Side-chain replacements in an antibody Fv against an Acinetobacter CopG domain protein

The surface covered by this antibody Fv consists mostly of strands, bordered by short loops, on a ribbon-helix-helix CopG domain-containing protein from Acinetobacter. It combines nonpolar and aromatic side chains with polar and charged ones. All structures and binding effects described here are predicted by computation, and none has been measured.

Target sequence: MLRLPVDSEKQLDQLAEKSQRTKSFLAREAISMSIESLAKKYIHENKGLSDMNINPYETLVKFFSTPVNLETESRKSKFIMFSEDGKLFVHNNKDNIRPLSTDEVDNFYKIFKETGSRSPSTYTDVTFNSSYILAAVSHLKEQAII

Starting Fv: VH: QVQLQESGPGLVKPSETLSLTCTVSGFTDTNYIDHWVRQAPGKGLEWLGVIEYDGSTDYNTPFTSRLTISVDTSKNQFSLKLSSVTAADTAVYYCARKEFLALAHWGQGTLVTVSS VL: EIVLTQSPDFQSVTPKEKVTITCRASQSVRIFLHWYQQKPDQSPKLLIKHANLLESGIPSRFSGSGSGTDFTLTINSLEAEDAATYYCQQTNSYPLTFGQGTKLEIK

Numbering is sequential along each chain and follows no antibody scheme. At the start, heavy-chain F100 in CDR-H3 lies against target K78, F79, I80, H91, N92 and N93. Target D95 forms a salt bridge with heavy-chain K98 and backbone hydrogen bonds with heavy-chain F100 and L101. In CDR-L1, light-chain R30 pairs with target E84, while light-chain I31 and F32 meet target F82. In CDR-L2, light-chain H50 hydrogen-bonds to target H91, and light-chain L53 covers target P67, V68, N69 and I80. Each trial modifies the best design so far, the incumbent, and is compared with it.

Trial 1 combines heavy-chain E52Y+D54N with light-chain L53V+N92V and is computed to be strongly unfavorable. No reliable binding pose emerges. Of these positions, only light-chain L53 has steady target contacts beforehand, so the shorter reach of valine is a plausible cause, though it is not isolated.

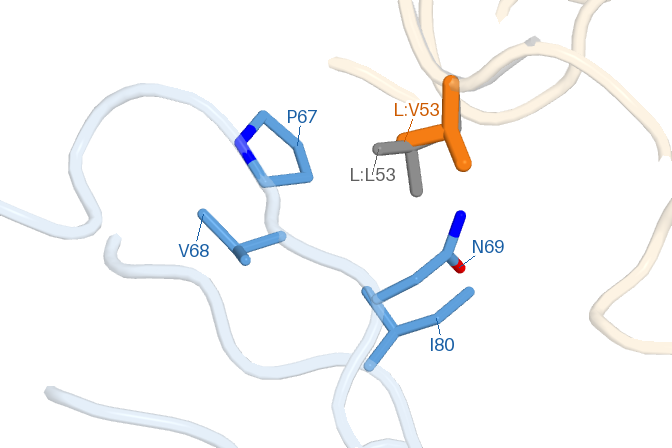
Light-chain L53V beside target P67, V68, N69 and I80, with the old side chain gray, the new one orange and target residues blue. Only one of the repeated predictions is pictured each time, with dashes for its possible hydrogen bonds; the description keeps to bonds found in a majority of the models.

In trial 2, heavy-chain F100S makes the Fv far less likely to bind, by the model. Serine cannot fill the space of a phenyl ring that spans target K78 to I80 and H91 to N93. Losing that broad packing probably explains why the complex is no longer confidently placed.

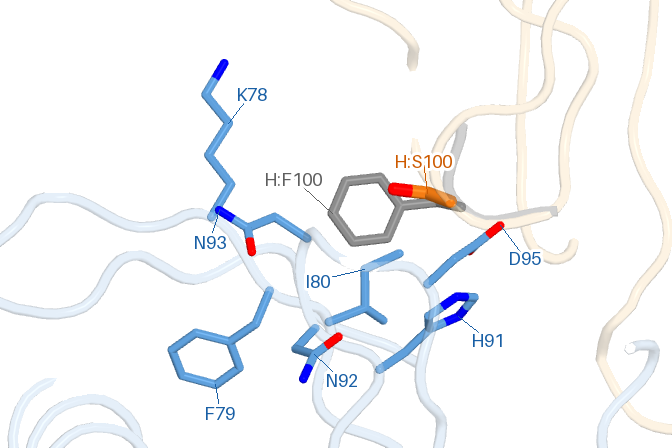
Heavy-chain F100S with target K78 to I80, H91 to N93 and D95.

Light-chain N52S, in trial 3, is computed to be favorable and is carried forward. Both asparagine and serine only graze target T66 and P67, so the contacts do not explain the gain. A smaller side chain may sit more easily beside this loop.

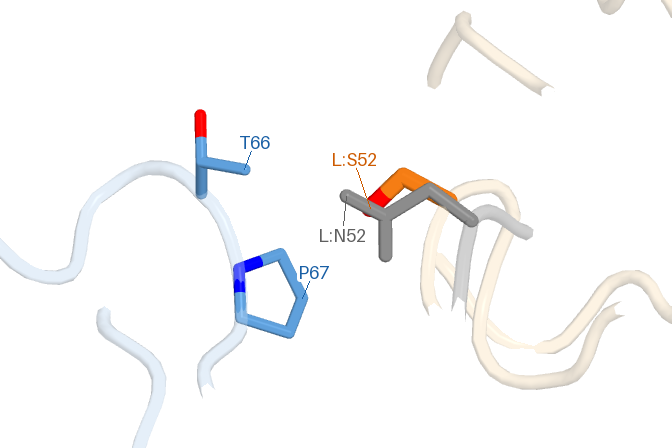
Light-chain N52S beside target T66 and P67.

Trial 4 introduces light-chain I31F, which is computed to be strongly favorable and enters the incumbent. Isoleucine rests on target F82; phenylalanine keeps that contact and also reaches target T66 and P67 as the pose shifts. Aromatic rings pack well against proline and other aromatics, so bridging these surfaces probably supplies the benefit.

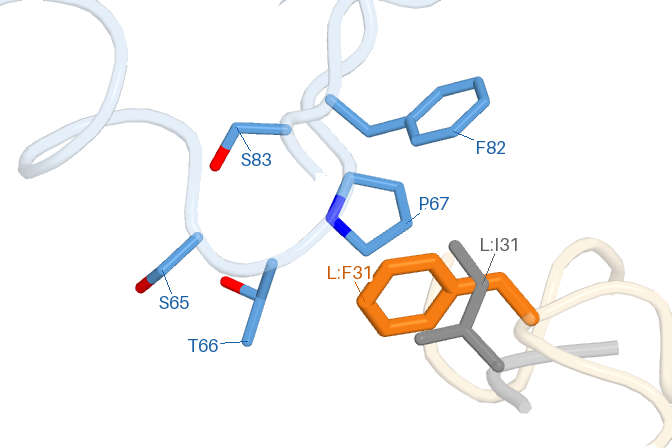
Light-chain I31F with target S65, T66, P67, F82 and S83.

In trial 5, heavy-chain K98N with light-chain T91Q+Y94Q+P95L is computed to be about neutral and is not retained. The salt bridge to target D95 becomes a hydrogen bond, and the CDR-L3 positions remain without steady contact. Meanwhile heavy-chain L101 gains packing against target D95, and light-chain K49 hydrogen-bonds to target N69. Either the charge pair contributes little or other changes offset its loss.

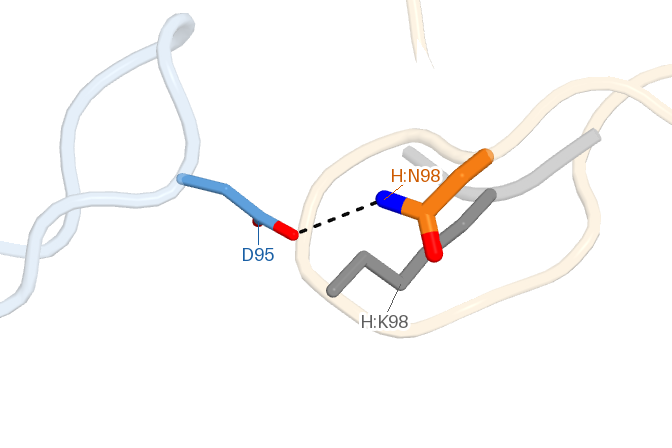
Heavy-chain K98N beside target D95.

Heavy-chain T30S, in trial 6, leaves predicted binding essentially unchanged, and the incumbent stands. Neither residue at this CDR-H1 position engages the target steadily, so the lost methyl group presumably matters little.

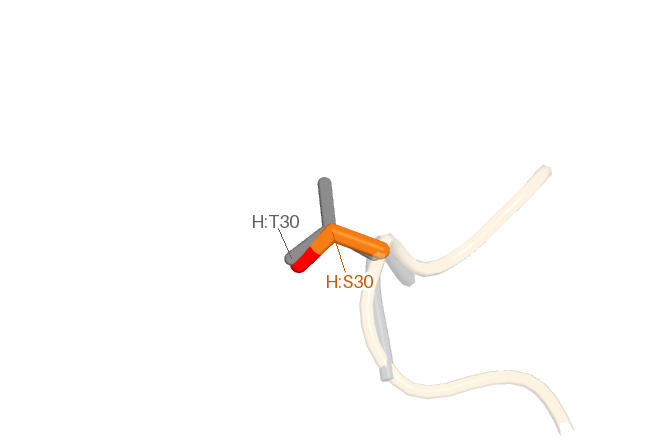
Heavy-chain T30S, with no target residue near enough to draw.

With heavy-chain L101K in trial 7, the Fv is about as likely to bind, by the model, and leucine stays. Lysine preserves the packing against target H91 and the backbone bond to target D95, and its long chain reaches target I97. Losses elsewhere may cancel this gain: heavy-chain F100 gives up its bond to target D95, and light-chain F31 and F32 part from target T66 and F82, respectively.

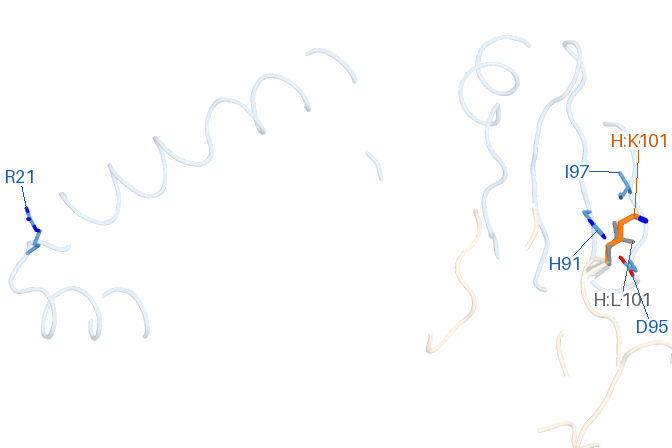
Heavy-chain L101K with target R21, H91, D95 and I97.

Trial 8 joins heavy-chain E52M+S56N+F100Q to light-chain L53P and is computed to be strongly unfavorable, with no dependable pose. Glutamine removes the aromatic surface from CDR-H3, while proline removes leucine's reach and constrains the CDR-L2 backbone. Either could be responsible; the CDR-H2 positions, which lack steady contacts, are weaker suspects.

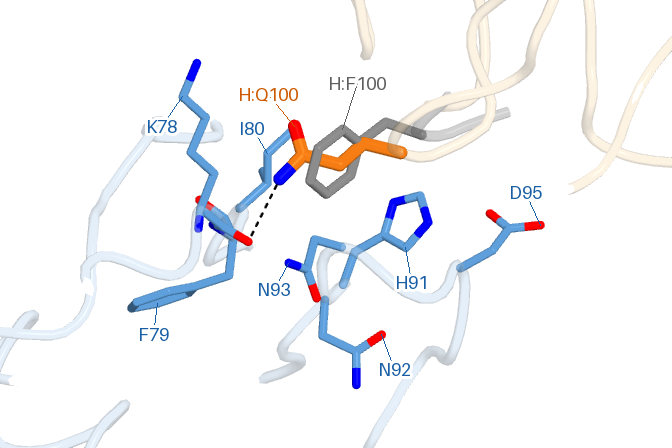
Heavy-chain F100Q with target K78 to I80, H91 to N93 and D95.

Trial 9 joins heavy-chain K98Q+E99S+L101K to light-chain K49Q, and the result, more likely to bind by the model, becomes the incumbent. Heavy-chain Q98 lies against target D95 with a hydrogen bond in place of the salt bridge, and heavy-chain K101 adds contact with target I97. Heavy-chain S99, like the glutamate before it, only skims target D95, but removing a negative charge there may ease repulsion. In the framework, light-chain Q49 trades packing against target I80 for faint contact with it and target N69, while light-chain F32 leaves target F82. No single replacement can be credited, and heavy-chain L101K alone is computed to be neutral.

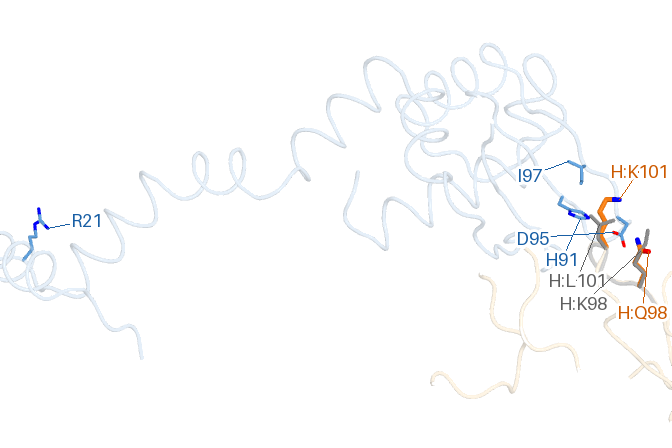
Heavy-chain K98Q+L101K with target R21, H91, D95 and I97.

Light-chain S52R, in trial 10, is computed to be unfavorable, so serine remains. Arginine presses against target T66, which serine hardly reaches. The added contact brings no predicted benefit, perhaps because a long, charged side chain is costly to accommodate here.

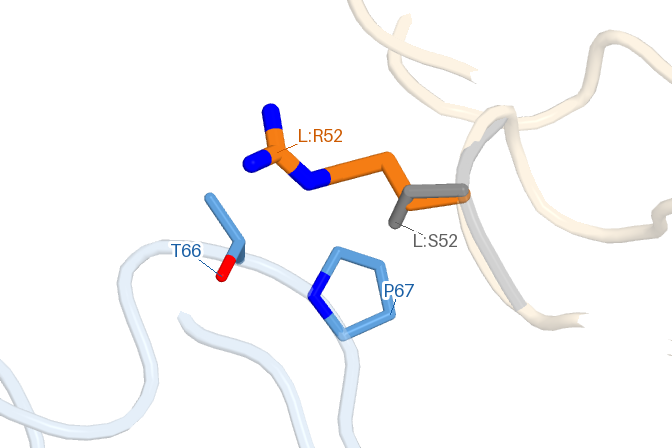
Light-chain S52R beside target T66 and P67.

In trial 11, light-chain L53F leaves the design far less likely to bind, by the model. The ring meets the same target residues as leucine, P67, V68, N69 and I80, but light-chain F31 loses target F82. This suggests that the larger, flatter side chain fits poorly and disturbs neighboring packing.

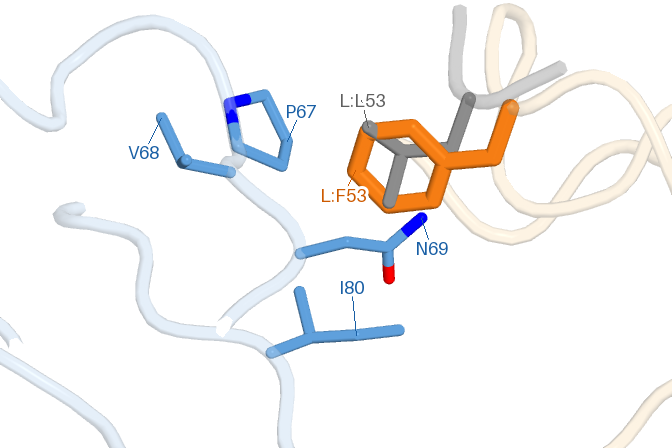
Light-chain L53F with target P67, V68, N69 and I80.

Trial 12, light-chain H50V, is computed to be highly unfavorable and yields no trustworthy pose. In the incumbent, histidine nestles against target P67, I80 and H91 and hydrogen-bonds to the last. Valine offers neither a ring nor a polar side chain, and either deficit may matter.

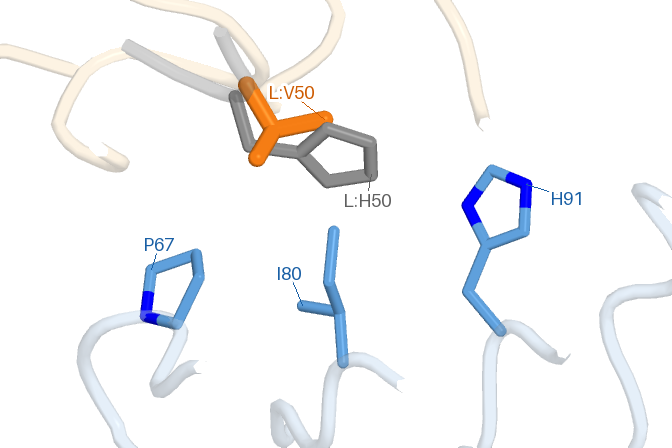
Light-chain H50V with target P67, I80 and H91.

Heavy-chain N31D, in trial 13, is computed to be roughly neutral and is set aside. A marginal contact with target K94 becomes close packing and a salt bridge. The attraction may merely repay the cost of drawing both charges away from water.

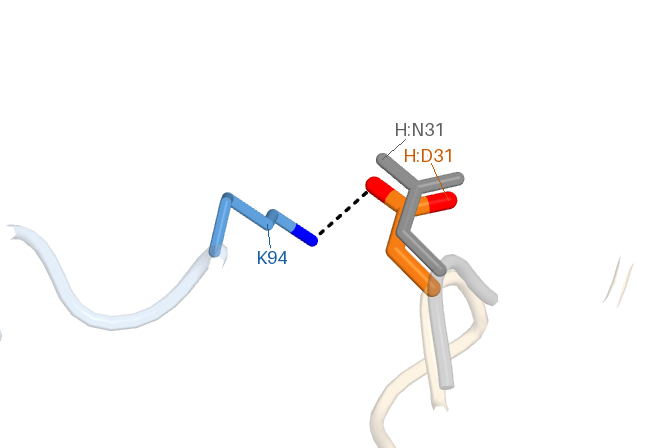
Heavy-chain N31D beside target K94.

With light-chain S52I in trial 14, the Fv is less likely to bind, by the model. Isoleucine settles against target P67, which serine only brushes, while light-chain F31 loses target F82. Asparagine, arginine and isoleucine all fare worse than serine despite differing chemistry, which points to a preference for small size.

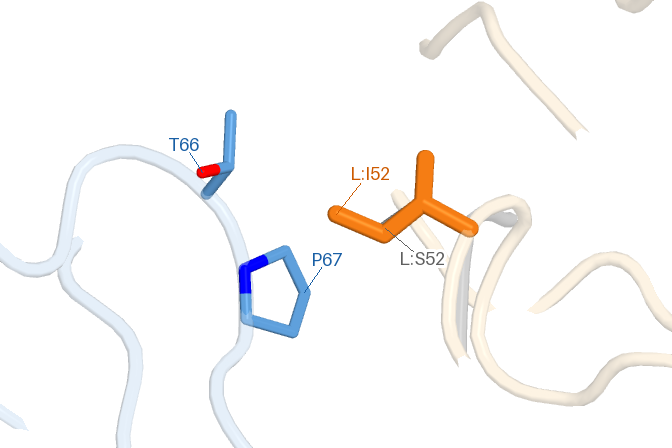
Light-chain S52I beside target T66 and P67.

Trial 15 combines heavy-chain N31K+Q98H+F100D with light-chain H50K and is computed to be strongly unfavorable. The Fv cannot be placed with confidence. Charged groups replace rings that pack against target I80, the new heavy-chain lysine may repel target K94, and glutamine's hydrogen bond to target D95 is put at risk. These effects cannot be separated.

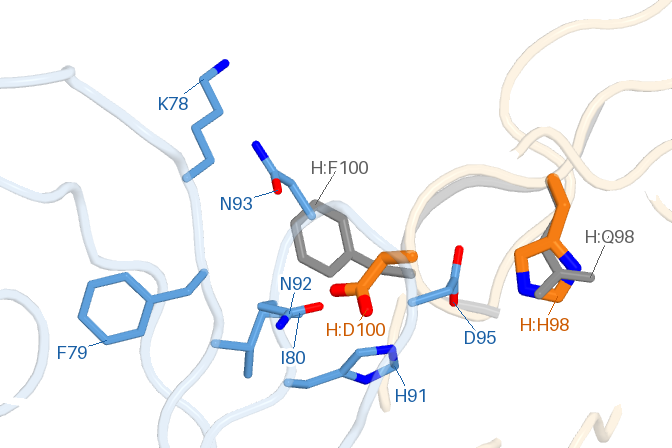
Heavy-chain Q98H+F100D with target K78 to I80, H91 to N93 and D95.

Light-chain L54Q, in trial 16, makes little computed difference and is not adopted. Both side chains barely reach target N69, consistent with a peripheral position that tolerates either polarity.

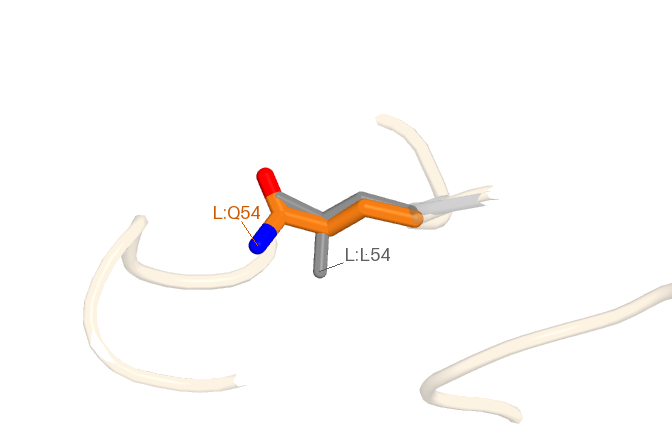
Light-chain L54Q, with no target residue near enough to draw.

In trial 17, heavy-chain D29H+F100S with light-chain S52R+L53Y is far less likely to bind, by the model, and gives no reliable pose. Heavy-chain F100S and light-chain S52R are each computed to be unfavorable alone, and tyrosine resembles the poorly tolerated phenylalanine at light-chain 53. Heavy-chain D29 only grazes target N93, and the effect of replacing it is unresolved.

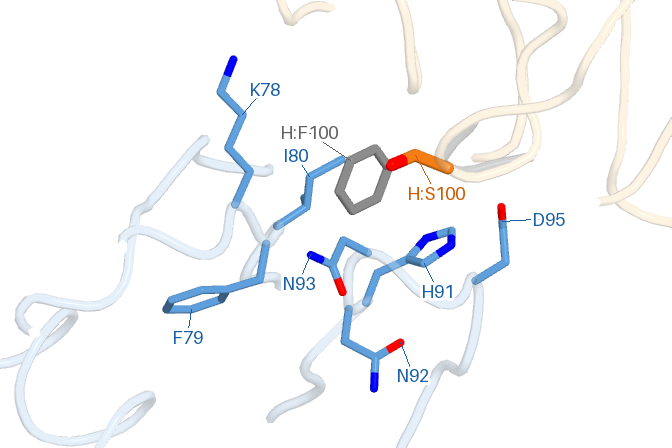
Heavy-chain F100S with target K78 to I80, H91 to N93 and D95.

The best design overall comes from trial 9 and carries heavy-chain K98Q+E99S+L101K and light-chain I31F+K49Q+N52S. By the model, it is far more likely to bind than the starting Fv, and its interface is predicted with confidence.

Final Fv: VH: QVQLQESGPGLVKPSETLSLTCTVSGFTDTNYIDHWVRQAPGKGLEWLGVIEYDGSTDYNTPFTSRLTISVDTSKNQFSLKLSSVTAADTAVYYCARQSFKALAHWGQGTLVTVSS VL: EIVLTQSPDFQSVTPKEKVTITCRASQSVRFFLHWYQQKPDQSPKLLIQHASLLESGIPSRFSGSGSGTDFTLTINSLEAEDAATYYCQQTNSYPLTFGQGTKLEIK

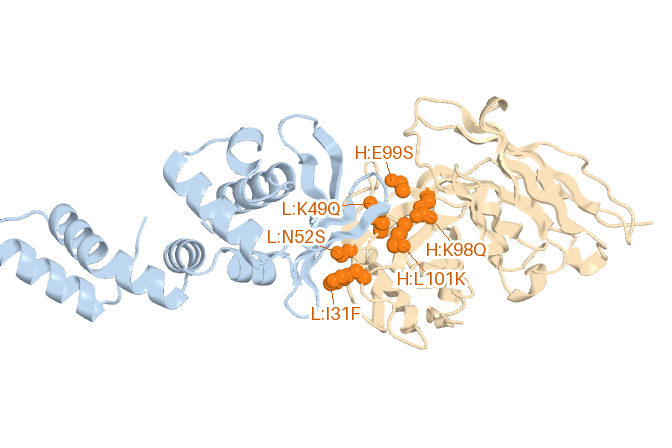
The final complex, with the target pale blue, the binder pale orange and side chains that differ from the start as orange spheres.

The predictions favor a binder that covers this surface with closely fitted rings and nonpolar side chains. They favor phenylalanine at heavy-chain 100 across target I80 and H91, phenylalanine at light-chain 31 between target P67 and F82, hydrogen-bonding histidine at light-chain 50, leucine at light-chain 53 and a small residue at light-chain 52. Target D95 can be served by neutral glutamine at heavy-chain 98 together with backbone hydrogen bonds, and heavy-chain 101 accepts leucine or lysine. Light-chain R30 and F32 complete the interface at target E84 and I97, although neither is varied. The predictions disfavor small or polar substitutes at heavy-chain 100, loss of histidine at light-chain 50 and extra bulk at light-chain 52 or 53, and they give no clear reward for an added salt bridge to target K94.